Shaping a minibinder for a luciferase-like domain-containing protein

An exposed strand needs hydrogen-bond partners for its backbone, nonpolar side chains need shelter from water, and charged groups need water or polar company. This site on a luciferase-like domain-containing protein from the Terrabacteria group posed all three problems to a 67-residue minibinder. Every structure and outcome here was predicted, with no binding measurements behind it.

Target sequence: MDGRVWGSDAFTPLTWIAARTSTIKLGTAVAQMATRSPTTTAMHALTLDHLSGGRVMLGLGLSGPQVVEGWYGRPFPASPLASTREYVEVVRQVLRREAPVASDGRFHPLPYRGPDGTGLGKPLKPITREHEQDPAR

Starting binder: NMAIAVDAVDEDGQPGAVFIDIRRDKEVFVGFDDDYTFERMLDYTDDGILYLLISKDGDYKIIKAKI

This is the structural model for those sequences.
Amino acid sequence: MDGRVWGSDAFTPLTWIAARTSTIKLGTAVAQMATRSPTTTAMHALTLDHLSGGRVMLGLGLSGPQVVEGWYGRPFPASPLASTREYVEVVRQVLRREAPVASDGRFHPLPYRGPDGTGLGKPLKPITREHEQDPAR
Amino acid sequence: NMAIAVDAVDEDGQPGAVFIDIRRDKEVFVGFDDDYTFERMLDYTDDGILYLLISKDGDYKIIKAKI
């Protein structure tokens, strides 16, 4: 890994491996938080977990400023630890599927509340598998 | 069901990973000796043993921790 600009996508190879295996556990090497919103990351993980029969383990990484700014084209966060805590909290909410997902954080607000937004966002709850859909939940 | 581990550094500057077991709502820091980097989770067993692949300067090793 050292000395390269980028590596393979975190989820695509695992999807191929999941289809070809039945028992091994599937850990990301790691999913970089800078590439995806926390809800998108959680959706990938849940989808792969469903397709693999519950074998996914989600590893998350914080890229260095060289990669975040030089490859992903995003500003490196002023408070990386706070950004990471917000990211992980959103992921945890999606994976728990207990309530609409919301974040009041500076780095990963949900819904988006920036001045360039419409203001129409609402907290949304992940839809689970059909047997698990229940209006009271 | 799904385990999460996040690349992290503790308050004393020790590198490691924070393990999160969503079902038990538990967070555990697993510190690495030296400046090793978290590469991936290899396994998390039913009896709570976490196996991690870590690396430093192209040298890889497996560590385990009781969670």

Initially, binder Ala3, Ala5 and Asp7 paired through their backbones with target Leu58 and Leu60. Binder Met2 lay among target Ala45, Asp49, Val56 and Leu95, while acidic binder residues met target Lys25, Arg92 and Arg96. All swaps were made in the binder, each step starting from the running best.

Step 1 swapped Met2 to Phe, Asp7 to Trp and Ile20 to Trp, and ranked far lower. No reliable binding arrangement emerged. Large rings may have crowded the pocket around binder Met2, or the spot where Ile20 had rested against target Arg92, but no single swap could be blamed.

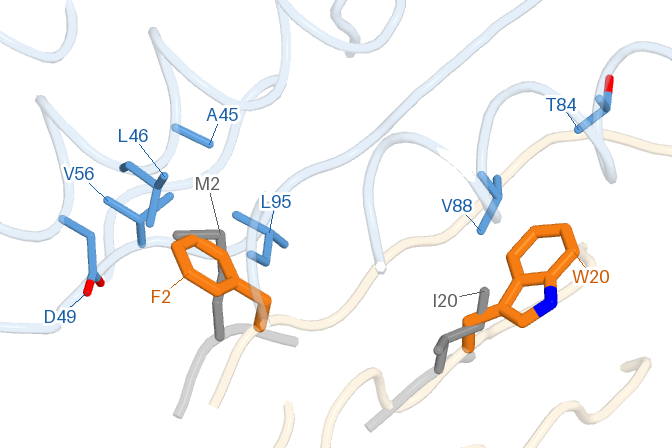
Met2 to Phe and Ile20 to Trp, with old side chains gray, new ones orange, and target residues, including Ala45, Val88 and Leu95, blue. These views use one predicted model apiece and draw its polar contacts as dashes; the text counts only contacts that most of the models share.

Step 2 combined Ala3 to Tyr, Ala5 to Glu and Arg40 to Glu. Predicted binding was much weaker, and the binder could not be placed with confidence. Both alanines had paired with the target strand, and Arg40 had hydrogen-bonded to the backbone of target Gly27. Added bulk or reversed charge could have been responsible.

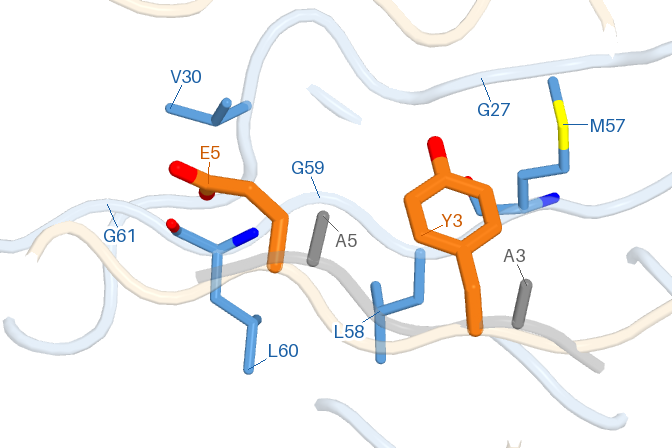
Ala3 to Tyr and Ala5 to Glu, overlaid on the earlier pose beside target Leu58, Gly59 and Leu60.

Step 3, Met2 to Gln, Phe38 to Arg and Leu42 to Asn, came out far behind in the prediction. Its geometry was uncertain. Binder Phe38 had covered target Val30 and Gly59, and all three swaps made nonpolar side chains polar, which probably made burial more costly.

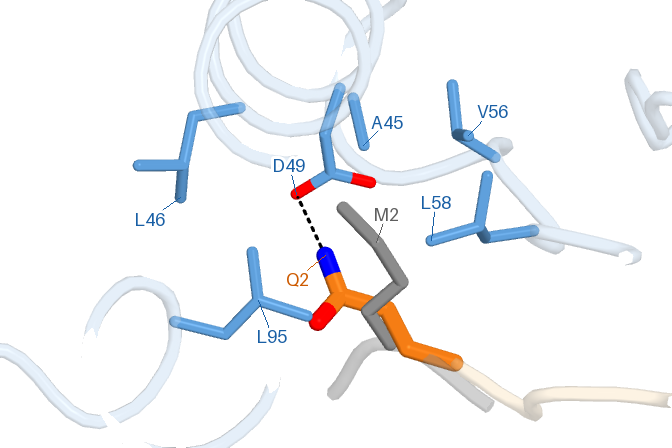
Met2 to Gln among target Ala45, Asp49, Val56 and Leu95.

In step 4, Val28 to Ala ranked lower. Neither side chain kept a lasting contact with the target, so the contacts did not explain the loss.

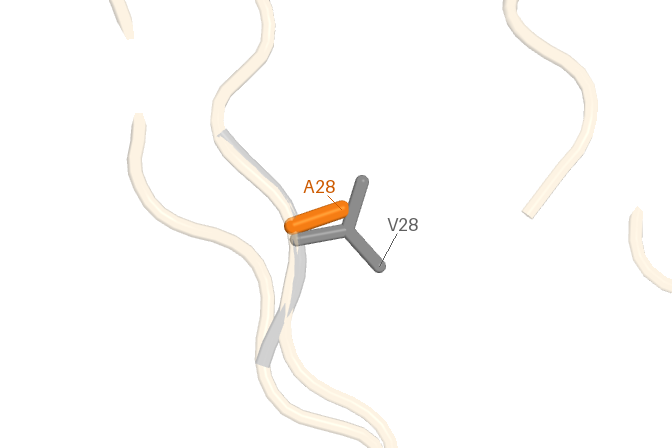
Val28 to Ala, with no target residue near enough to draw.

Step 5 swapped Met2 to Ile, leaving predicted binding essentially unchanged. Isoleucine kept methionine's partners and also reached target Leu46, suggesting that the pocket accepted another aliphatic side chain of similar size. The swap was not kept at this step.

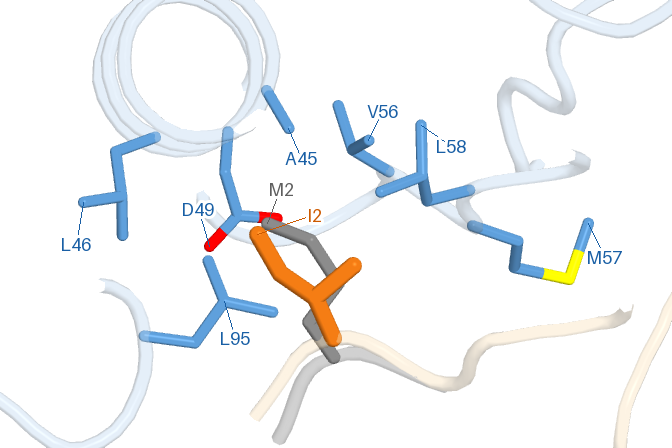
Met2 to Ile among target Ala45, Leu46, Val56 and Leu95.

With Asp25 to Gln, step 6 ranked about level and was set aside. Salt bridges to target Arg92 and Arg96 gave way to a glancing contact with Arg92. New interactions may have compensated: binder Asp21 and Glu39 made backbone hydrogen bonds to target Arg92 and Val30, respectively, and binder Arg23 formed a salt bridge with target Glu98.

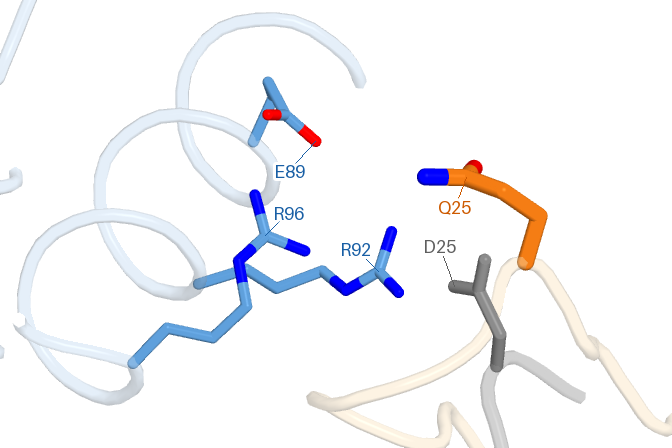
Asp25 to Gln near target Glu89, Arg92 and Arg96, with the old binder overlaid on the new pose.

Step 7 changed Met2 to Ala, and predicted binding was sharply reduced. No dependable complex was found. A methyl group could hardly span the space between target Ala45, Val56 and Leu95, so this lone swap suggested that filling the pocket mattered greatly.

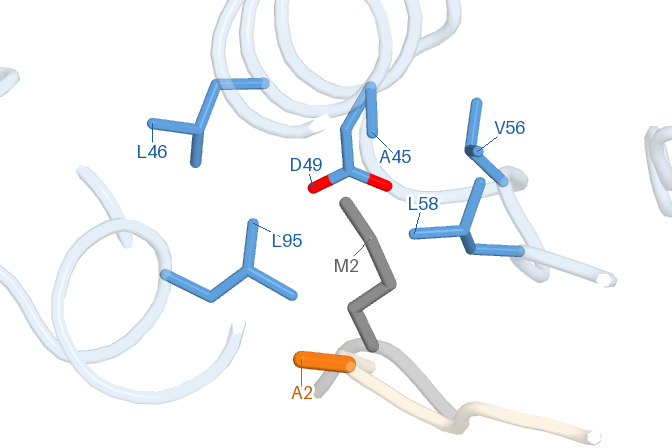
Met2 to Ala among target Ala45, Asp49, Val56 and Leu95.

Step 8 brought together Asp7 to Val, Met41 to Asp and Asp43 to Glu, and ranked far worse. The binder's placement was unresolved. Met41 had lain against target Met57 and Leu58, where a carboxylate would plausibly be costly. The other swaps could also have disturbed the pairing with target Leu60 or the salt bridge to target Lys25.

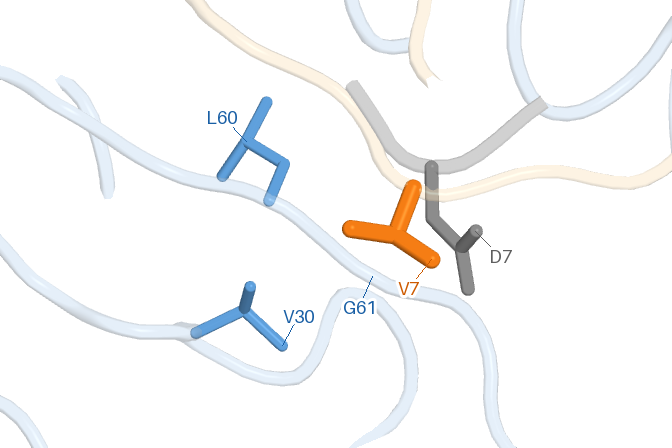
Asp7 to Val beside target Val30, Leu60 and Gly61.

Step 9, Ile4 to Tyr, Val6 to Leu and Phe38 to Asp, gave much weaker predicted binding. The original residues had covered a patch including target Val30, Leu60 and Leu95. The binder now sat differently, with Tyr4 and Asp38 lacking stable partners and Leu6 only grazing target Val30, Gly61 and Leu62. Together, the swaps apparently spoiled the nonpolar fit.

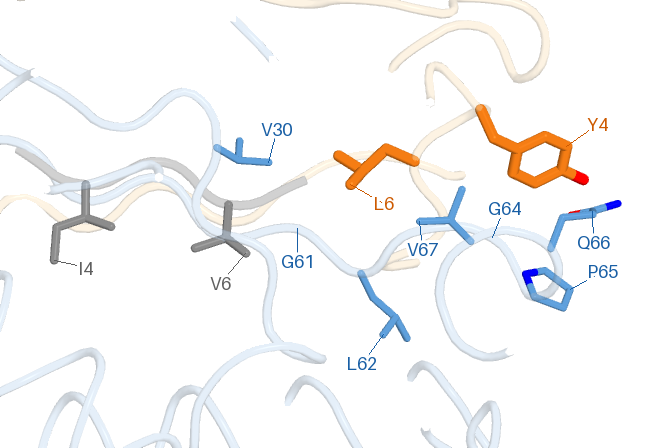
Ile4 to Tyr and Val6 to Leu near target Val30, Gly61 and Leu62, with the old binder overlaid on the new pose.

In step 10, Ile22 to Trp came out behind in the prediction. Both residues leaned on target Leu95 and Arg96, so the larger ring found no new partner, though the contacts gave no clear reason for the decline.

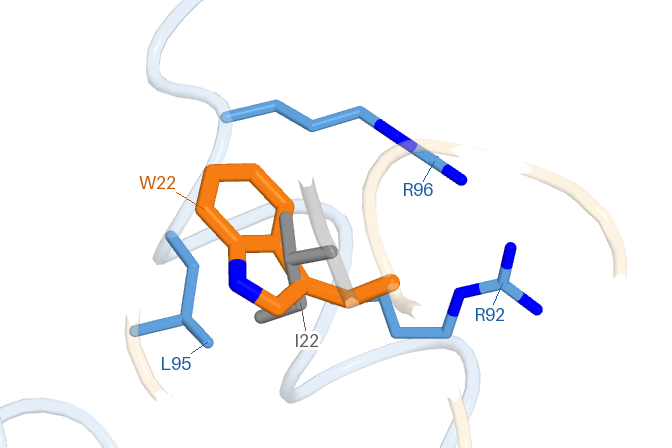
Ile22 to Trp beside target Arg92, Leu95 and Arg96.

Step 11 swapped Leu42 to Tyr and ranked about the same. Either residue merely brushed target Met57, consistent with a peripheral position, and leucine stayed.

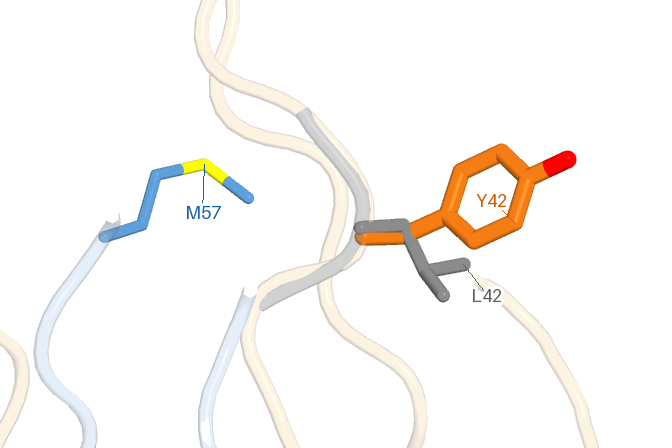
Leu42 to Tyr beside target Met57.

Step 12, Ala5 to Gln, ranked far lower. Alanine's backbone had bonded to target Leu58 and Leu60, whereas glutamine only skimmed target Gln32 and Ser63. The binder shifted and gained polar contacts elsewhere, but its Met2 lost target Val56 and Leu95, and its Ile4 also lost Leu95. The original strand pairing probably left no room for a long side chain.

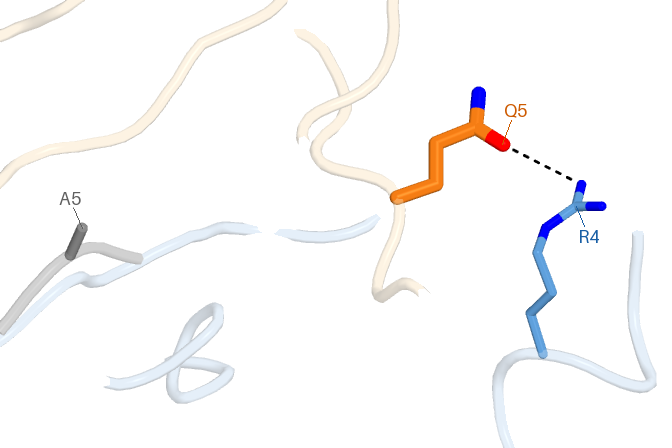
Ala5 to Gln near target Arg4, with the old binder overlaid on the new pose.

Step 13 changed Ile22 to Gln, and predicted binding improved. Glutamine gave up isoleucine's contact with target Arg96, kept target Leu95 and hydrogen-bonded to target Arg92. Binder Glu39 also paired with the backbone of target Val30. An amide can accept a hydrogen bond from arginine, which may explain its advantage over isoleucine and tryptophan. This design replaced the starting binder as the running best.

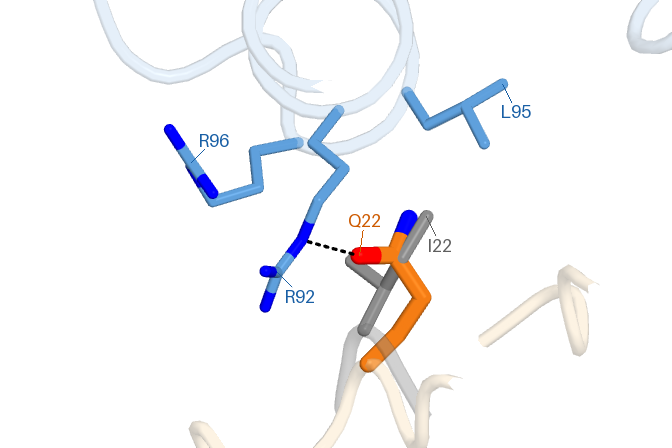
Ile22 to Gln beside target Arg92, Leu95 and Arg96.

Step 14 added Met2 to Ile, Ala8 to Met and Met41 to Pro, and ranked higher. Ile2 kept the same pocket partners, while Met8 reached target Leu81 and Thr84 from a previously idle position. Pro41 retained target Met57 and exchanged Leu58 for Gly27 and Gly59. Binder Ile4 and Tyr44 gained packing against target Leu60 and Met57, respectively, although binder Phe38 lost target Gly59 and binder Glu39 lost its backbone bond. Broader nonpolar coverage may have helped, but the credit belonged to the group, and all three swaps were carried forward.

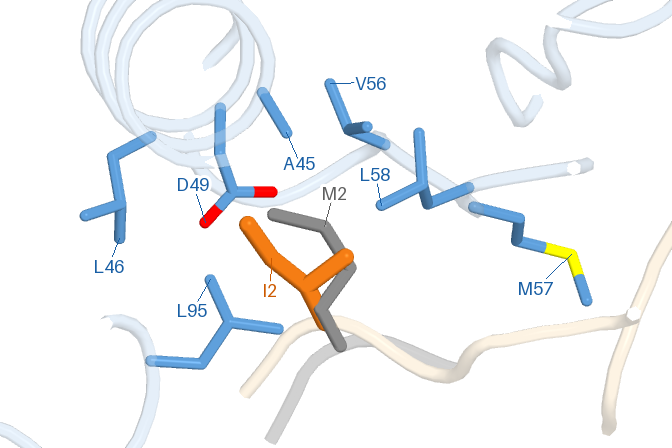
Met2 to Ile surrounded by target Ala45, Leu46, Asp49, Val56 and Leu95.

With Glu39 to Tyr, Leu42 to Glu and Leu50 to Lys, step 15 fell far behind in the prediction. No trustworthy pose remained. The old residues had made only faint contacts, including with target Val30 and Met57, which did not explain so large a loss. Replacing leucines with charges might have unsettled the binder's own fold.

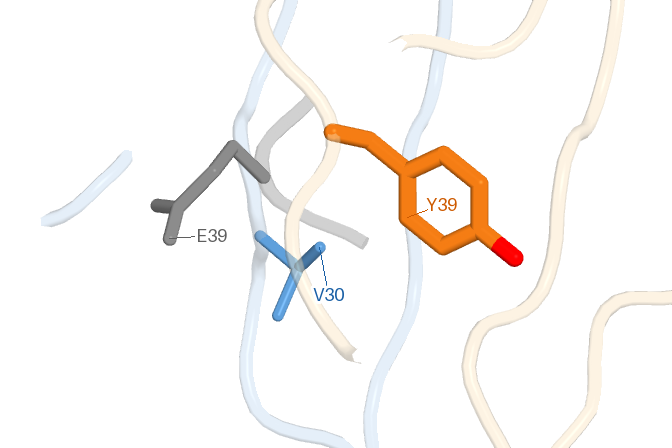
Glu39 to Tyr beside target Val30.

Step 16 combined Ala3 to Asp, Phe38 to Leu and Glu39 to Asp, and predicted binding was stronger. Asp3 preserved the backbone bond to target Leu58, and Leu38 still covered target Val30. Asp39 paired with that valine's backbone, where glutamate had made only light contact. Binder Ile4 gained target Leu58, and binder Glu27 formed a salt bridge with target Arg85. The three swaps were kept, their contributions unresolved.

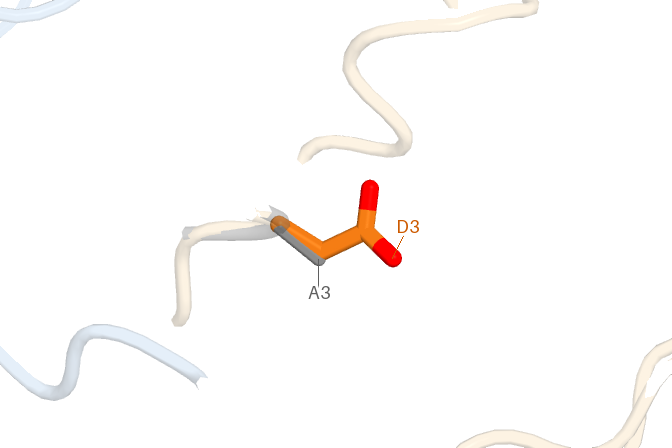
Ala3 to Asp, with no target residue near enough to draw.

The design from step 16 was the best overall, ranking far above the start with a confidently predicted interface. It carried Met2 to Ile, Ala3 to Asp, Ala8 to Met, Ile22 to Gln, Phe38 to Leu, Glu39 to Asp and Met41 to Pro.

Final binder: NIDIAVDMVDEDGQPGAVFIDQRRDKEVFVGFDDDYTLDRPLDYTDDGILYLLISKDGDYKIIKAKI

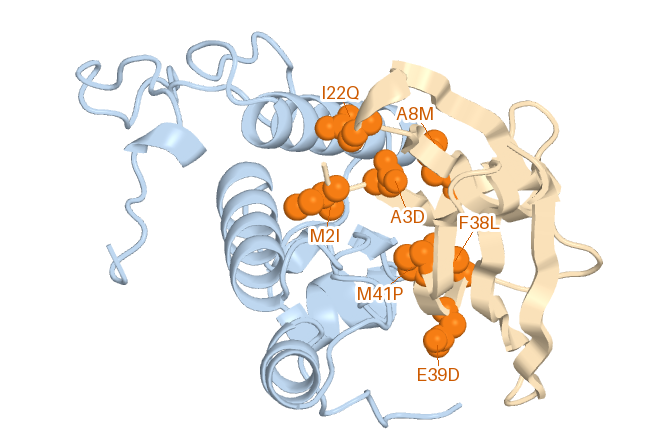
The final complex, with the target pale blue, the binder pale orange, and side chains that differ from the start as orange spheres.

For this target, the predictions favored backbone pairing of binder positions 3, 5 and 7 with target Leu58 and Leu60, with a small side chain at 5. They favored methionine or isoleucine at binder position 2, and the best design had aliphatic residues at 4, 6 and 38 against target Leu60 and Val30. Binder Met8, Pro41 and Asp39 had support only as parts of groups.

At the polar edge, the predictions preferred glutamine at binder position 22, facing target Arg92. Acidic binder residues met target Lys25, Arg85 and Arg92, although binder Asp25 was replaceable. The clearest things to avoid in the binder were alanine at 2, glutamine at 5 and, less severely, tryptophan at 22 or alanine at 28. Combinations that put charges at nonpolar positions 38, 41, 42 or 50 were also strongly disfavored in the predictions.